Mutating a nanobody against Protein KIBRA-like

The target was Protein KIBRA-like, from Euteleostomi.

Target sequence: MLRDYLAVARDALSAQKEIYQVKEQRLRLAQQEYRQLHDAWKDKSTSQTSLNSRSSSSSKYDPDILKAEISTAKSRVNKLKRDLACMKQELQFKEQGFETLKEMT

Starting nanobody (VHH), numbered sequentially along the chain: QVQLVESGGGSVQAGGSLRLSCAASGSTLSDYNIGWFRQAPGKEREGVAALITLAGKAYYADSVKGRFTVSLDNAKNTVYLQMNSLKPEDTALYYCAAIDEDSVALPDPSEYDYWGQGTQVTVSA

In silico complex, binder last:
Amino acid sequence: MLRDYLAVARDALSAQKEIYQVKEQRLRLAQQEYRQLHDAWKDKSTSQTSLNSRSSSSSKYDPDILKAEISTAKSRVNKLKRDLACMKQELQFKEQGFETLKEMT
Amino acid sequence: QVQLVESGGGSVQAGGSLRLSCAASGSTLSDYNIGWFRQAPGKEREGVAALITLAGKAYYADSVKGRFTVSLDNAKNTVYLQMNSLKPEDTALYYCAAIDEDSVALPDPSEYDYWGQGTQVTVSA
């Protein structure tokens, strides 16, 4: 009974740590994307001093599209941060409980 | 909120096989970790297997390892428990249960939020 519990629990904890590491990598990539979009916005704002603003620029640099992309990227970063914080707390708590039970055997 | 319905239970002789199904509705099973539990008469509900869906890995209690296999069919939104080489001590009410994919799928029934009604498996000598 307890040995069967510990065997499955060890494997479940190990697998969840792997998932945590994958999601941590996703956060790093999401943060990189957000920084790249933010830097593109700054470059656009800095270089747009022209009195000749009638040009129809390509959709790649549409201010409304870029603003929407920045907002989406920021929301994704914030969601990943919250999810990872919750997952880390649960993993730490469950790992302590596992080690306590393992000591009793 | 996911709803779970088990099926596939029945009576077999020792050495036989059964395949249990856990059909989900209301949400996709890929958002959850899935546990299989069983409860024999007069005993506590115990975890027998878990599916960690994002990792694509399944884990088994020592008492069923090598005999039971968990699988997921995303198209049918259904988890299966293939039970081979059944023994009289496998006789129990079998449940599937789900917990959010970000939660650790411990073999503790109290950790799971969503439960099916159970399906009876009876193995005669």

All structures and binding outcomes here were computational predictions, and none was measured.

Step 1 made A55V in the binder's CDR2, where Ala55 lay against target Ile19. The variant scored below the parent sequence, the best design up to that point, and was dropped. The model could not place it reliably on the target. Valine branches right beside the backbone, which may have been an awkward shape here.

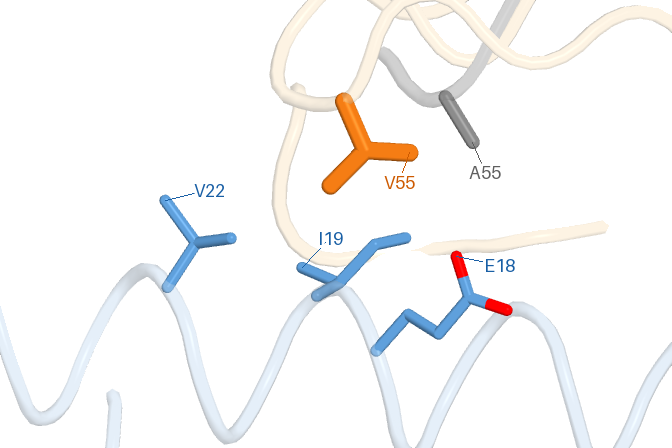
A55V near target Glu18, Ile19 and Val22, with the old side chain in gray, the new one in orange and target residues in blue. Dashes in these pictures mark polar contacts in a single prediction; only those that persist from model to model count as bonds in the text.

Step 2 tried L54R at the neighboring binder residue, which also rested on target Ile19. By the model, this variant was less likely to bind, and its placement was uncertain. Arginine probably lost a hydrophobic fit while bringing positive charge toward target Lys23 and Arg26.

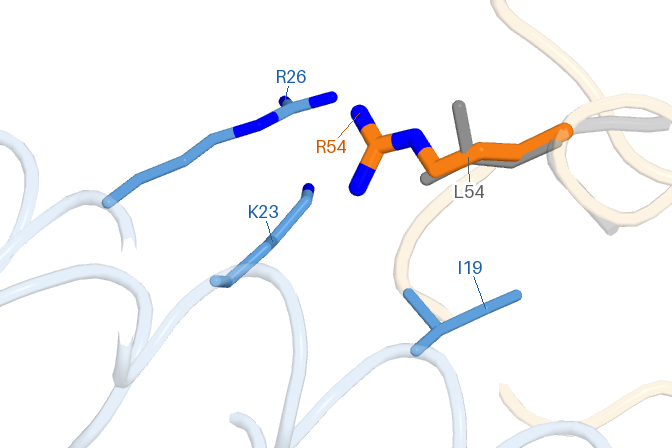
L54R laid onto the parent's pose, with target Ile19, Lys23 and Arg26.

Step 3 was E111W in CDR3. Binder Glu111 formed a salt bridge with target Lys94 but also sat near the like-charged target Glu90. The mutant scored below the parent and gave no dependable complex. Losing the salt bridge, or having to fit a large ring, may have outweighed any relief from repulsion.

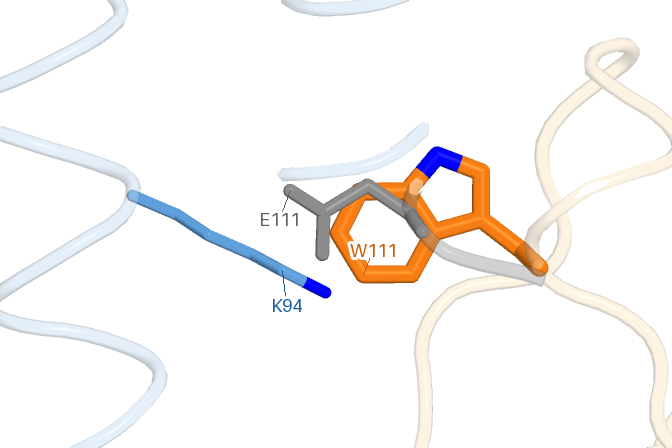
E111W beside target Lys94.

Step 4, S103G, removed a CDR3 side chain that only grazed target Gln16 and Glu90. The model rated binding less likely and settled on no clear arrangement. Such light contacts did not explain the loss, though glycine may have made the loop too flexible.

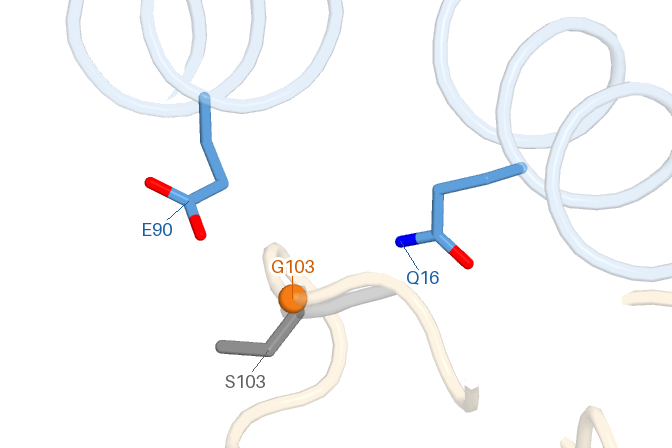
S103G with target Gln16 and Glu90.

Step 5 introduced N33S in CDR1, where binder Asn33 made marginal contact with target Gln16. It scored below the parent, which was still the starting sequence. No trustworthy pose emerged, and the contacts offered no clear cause.

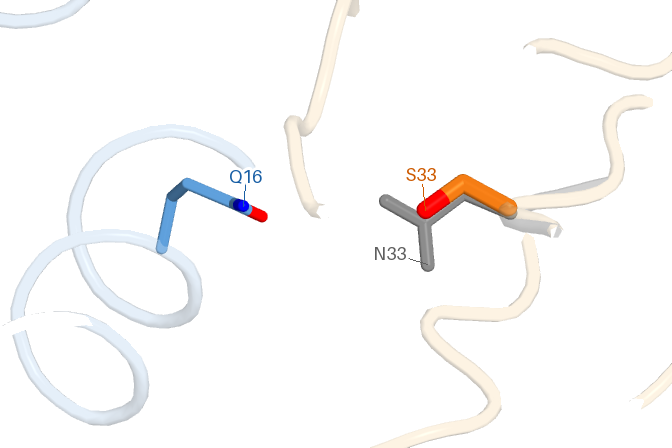
N33S laid onto the parent's pose, next to target Gln16.

Step 6 made D102N in CDR3. Binder Asp102 had a backbone hydrogen bond to target Gln16 and a salt bridge with target Lys23, but lay close to target Asp83. The variant scored far above the parent and replaced it. Asn102 kept the backbone bond, hydrogen bonded to Lys23, and packed against target Asp83 and Met87. The neutral amide probably removed repulsion from Asp83 while remaining a polar partner for the lysine.

The pose also shifted. Binder Leu54 gained contact with target Lys23, binder Ala55 moved from target Ile19 to Glu18, and binder Lys57 added packing against that glutamate. Binder Ile52 left target Ala15, and binder Glu101 lost its backbone bond to target Gln16.

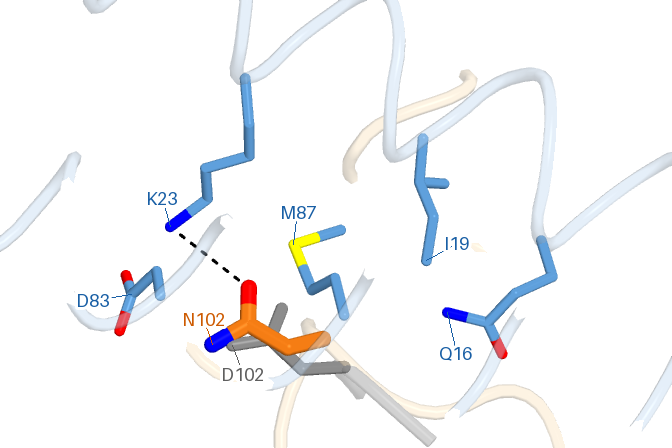
D102N among target Gln16, Ile19, Lys23, Asp83 and Met87.

Step 7 applied E101T/N102H/L106D to the new parent. Binder Glu101 paired with target Lys23 near Asp83, binder Asn102 held the contacts just described, and binder Leu106 brushed target Val8 and Asp11. The combination was far less likely to bind, by the model, and could not be positioned with confidence. A lost salt bridge, a bulkier residue at 102 and a new acid near Asp11 were all plausible causes that could not be separated.

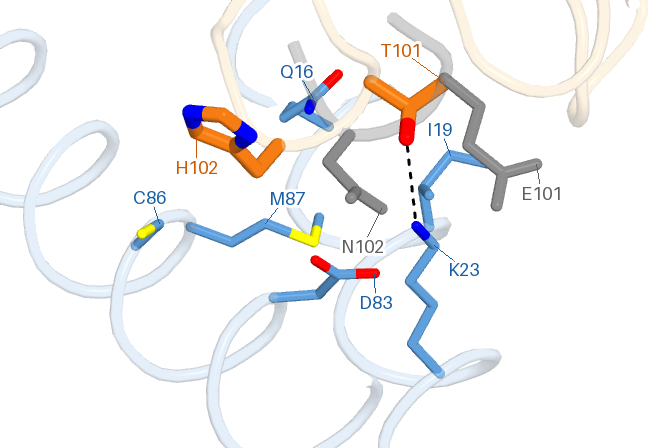
N102H and E101T with target Gln16, Ile19, Lys23, Asp83, Cys86 and Met87.

Step 8 tested L54D, with binder Leu54 now lying against target Ile19 and Lys23. It scored far below the parent, without a reliable pose. Although aspartate could in principle pair with the lysine, this site seemed to need a nonpolar side chain to cover Ile19.

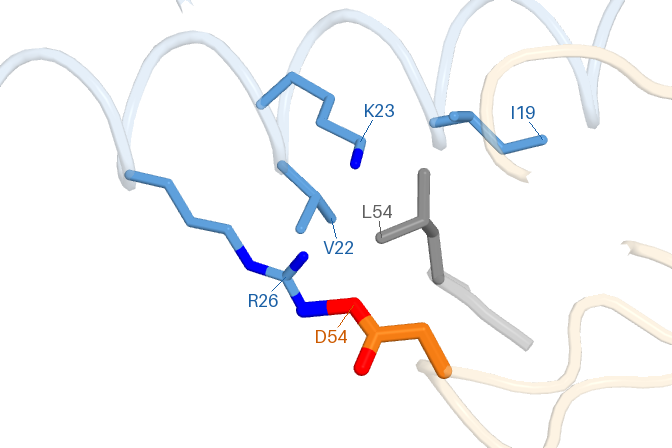
L54D facing target Ile19, Val22, Lys23 and Arg26.

Step 9 was K57R in CDR2, where binder Lys57 both packed against target Glu18 and formed a salt bridge with it. The variant scored about level with the parent and was not kept. Arg57 preserved the salt bridge in a shifted pose. Binder Ala55 moved back from target Glu18 to Ile19, and binder Tyr59 and Glu101 gained hydrogen bonds with target Asp11 and Gln16, respectively. Binder Val104 lost its packing on target Ala15 and its backbone bond to Gln16. These changes apparently canceled, with either positive side chain able to serve Glu18.

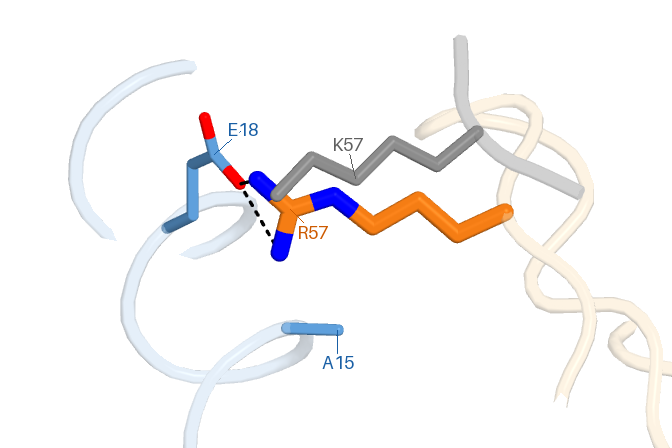
K57R with target Ala15 and Glu18.

Step 10 combined E101N/S103D/V104I. In the binder, Glu101 paired with target Lys23 and Ser103 lightly touched target Gln16 and Ile19. Binder Val104 sat on target Ala12, Ala15 and Gln16, with backbone bonds to Gln16 and Lys94. The result scored far below the parent.

In the altered pose, Asn101 hydrogen bonded to target Lys23, and both Asn101 and Asp103 made backbone bonds to target Gln16. Ile104 contacted target Ala12, Gln16, Glu90, Leu91 and Lys94 but lacked valine's backbone bonds. Binder Ile52 and Leu106 gained packing, while Leu54 lost target Lys23. The added contacts may have been outweighed by the lost salt bridge and backbone bonds, or by Asp103 lying near target Glu90.

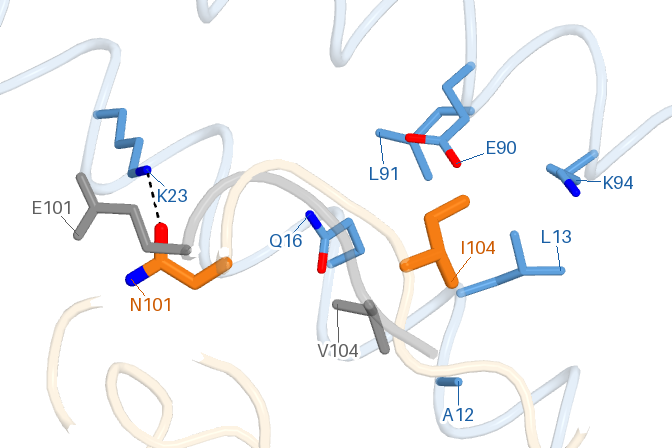
V104I and E101N with target Ala12, Leu13, Gln16, Lys23, Glu90, Leu91 and Lys94.

Step 11 reversed a charge with E101R. Binder Glu101 had an attractive partner in target Lys23 and a repulsive neighbor in target Asp83. The model judged the mutant far less likely to bind and found no convincing placement. Arginine might have suited Asp83, but pairing with Lys23 appeared to matter more.

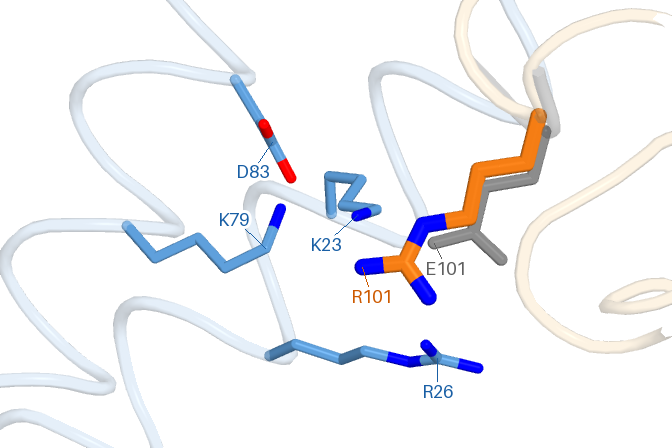
E101R laid onto the parent's pose, with target Lys23, Arg26, Lys79 and Asp83.

Step 12 made L54F/K57Y/S103G, changing the binder's leucine on target Ile19 and Lys23, its lysine paired with target Glu18, and its serine skimming target Gln16 and Ile19. The variant scored far below the parent, and its pose was unresolved. S103G had already been unfavorable alone in the starting sequence, but the larger ring at 54 or the missing charge at 57 could also have contributed.

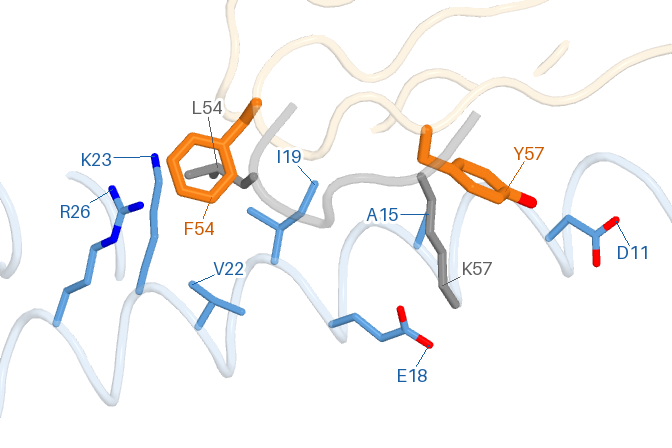
L54F and K57Y along target Asp11, Ala15, Glu18, Ile19, Val22, Lys23 and Arg26.

Step 13 tried Y59K in CDR2, where binder Tyr59 leaned on target Asp11. Binding became far less likely, by the model, with no dependable structure for the complex. The tyrosine's broad packing surface was perhaps worth more than a possible charge pair from a flexible lysine.

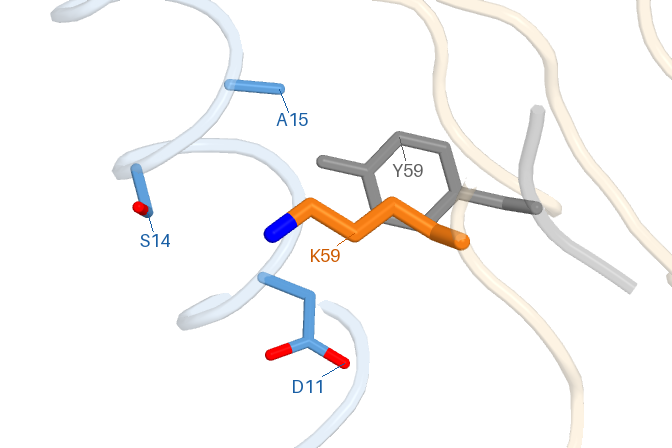
Y59K near target Asp11, Ser14 and Ala15.

Step 14, L54I, exchanged the binder leucine on target Ile19 and Lys23 for its isomer. It scored far below the parent and could not be placed reliably. Since isoleucine is similarly hydrophobic, the site probably depended on leucine's shape as well.

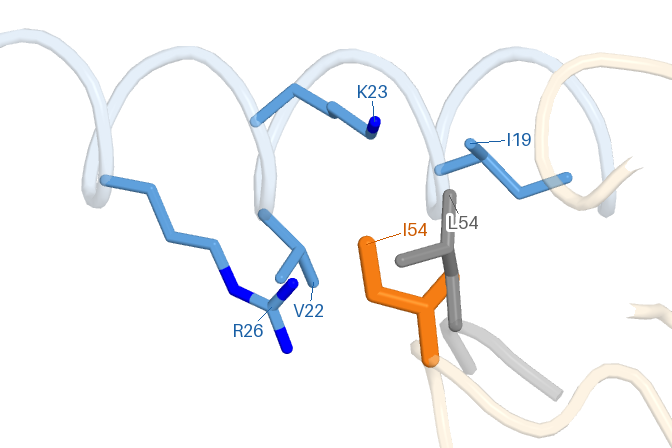
L54I with target Ile19, Val22, Lys23 and Arg26.

Step 15 introduced S103N, where binder Ser103 made only glancing contact with target Gln16 and Ile19. The variant scored above the parent and was carried forward, now holding D102N/S103N. Asn103 touched those residues and target Glu90 only lightly, so the contacts did not explain the gain. A neutral polar side chain may have supported the loop without glycine's flexibility or aspartate's charge.

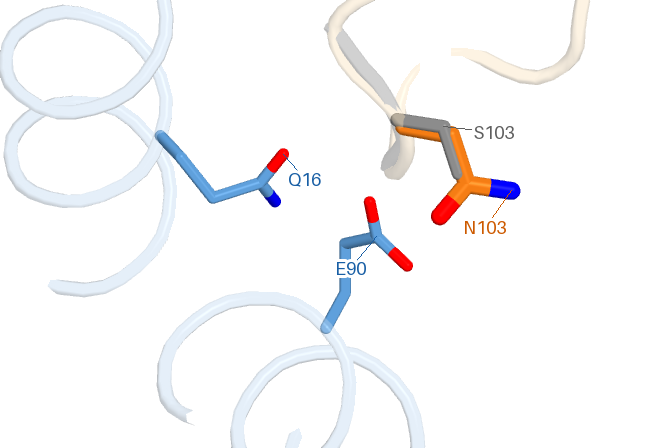
S103N beside target Gln16 and Glu90.

Step 16 combined A55L/K57R/P107F. Binder Ala55 rested on target Glu18, binder Lys57 packed and paired with the same glutamate, and Pro107 in CDR3 had no consistent target contact. By the model, this variant was more likely to bind, and it became the parent sequence. Leu55 spread across target Ala15, Glu18 and Ile19, Arg57 kept the salt bridge, and Phe107 reached target Val8. Added hydrophobic packing was a likely reason, with leucine, which branches farther from the backbone, perhaps fitting where valine had not. K57R alone had made little difference earlier, but neither of the other mutations was tested separately.

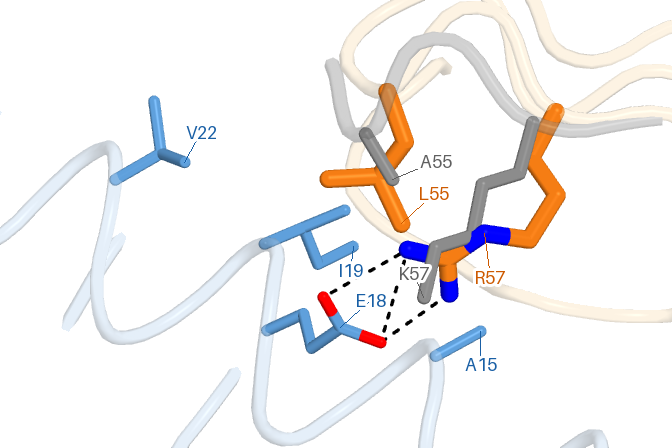
A55L and K57R with target Ala15, Glu18, Ile19 and Val22.

The best design overall carried A55L/K57R/D102N/S103N/P107F. It scored far above the starting nanobody, and its interface was predicted with confidence.

Final sequence: QVQLVESGGGSVQAGGSLRLSCAASGSTLSDYNIGWFRQAPGKEREGVAALITLLGRAYYADSVKGRFTVSLDNAKNTVYLQMNSLKPEDTALYYCAAIDENNVALFDPSEYDYWGQGTQVTVSA

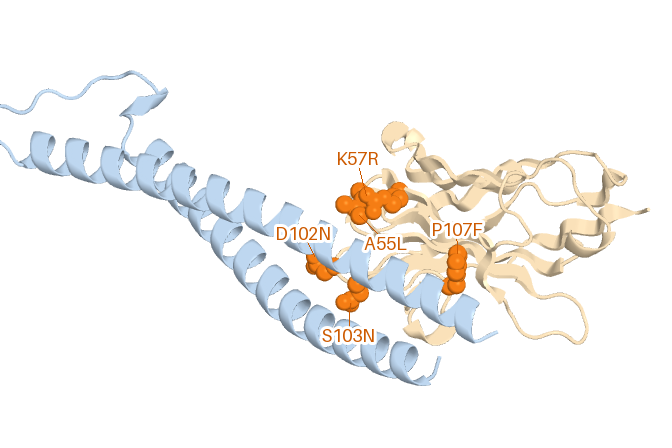
The whole final complex, with the target in pale blue, the binder in pale orange and side chains that differ from the start as orange spheres.

Against this helical target, the predictions favored a strip of hydrophobic contacts flanked by matched charges. In CDR2, that meant Leu54 on target Ile19, Val22 and Lys23, Leu55 on target Ala15, Glu18 and Ile19, and Tyr59 on target Asp11, with lysine or arginine at 57 for target Glu18. In CDR3, Val104 covered target Ala12, Ala15 and Gln16 and made backbone bonds to Gln16 and Lys94, while Leu106 met target Asp11 and Ala12, and Phe107 met target Val8. The model preferred glutamate at binder 101 for target Lys23, but neutral asparagines at 102 and 103, with Asn102 hydrogen bonding to both target Lys23 and Asp83.

The predictions disfavored an acid at binder 102 and possibly at 103, a positive charge at 101 or 59, glycine at 103, valine at 55, and every tested replacement of Leu54. They also favored keeping binder Asn33 over serine and Glu111 over tryptophan.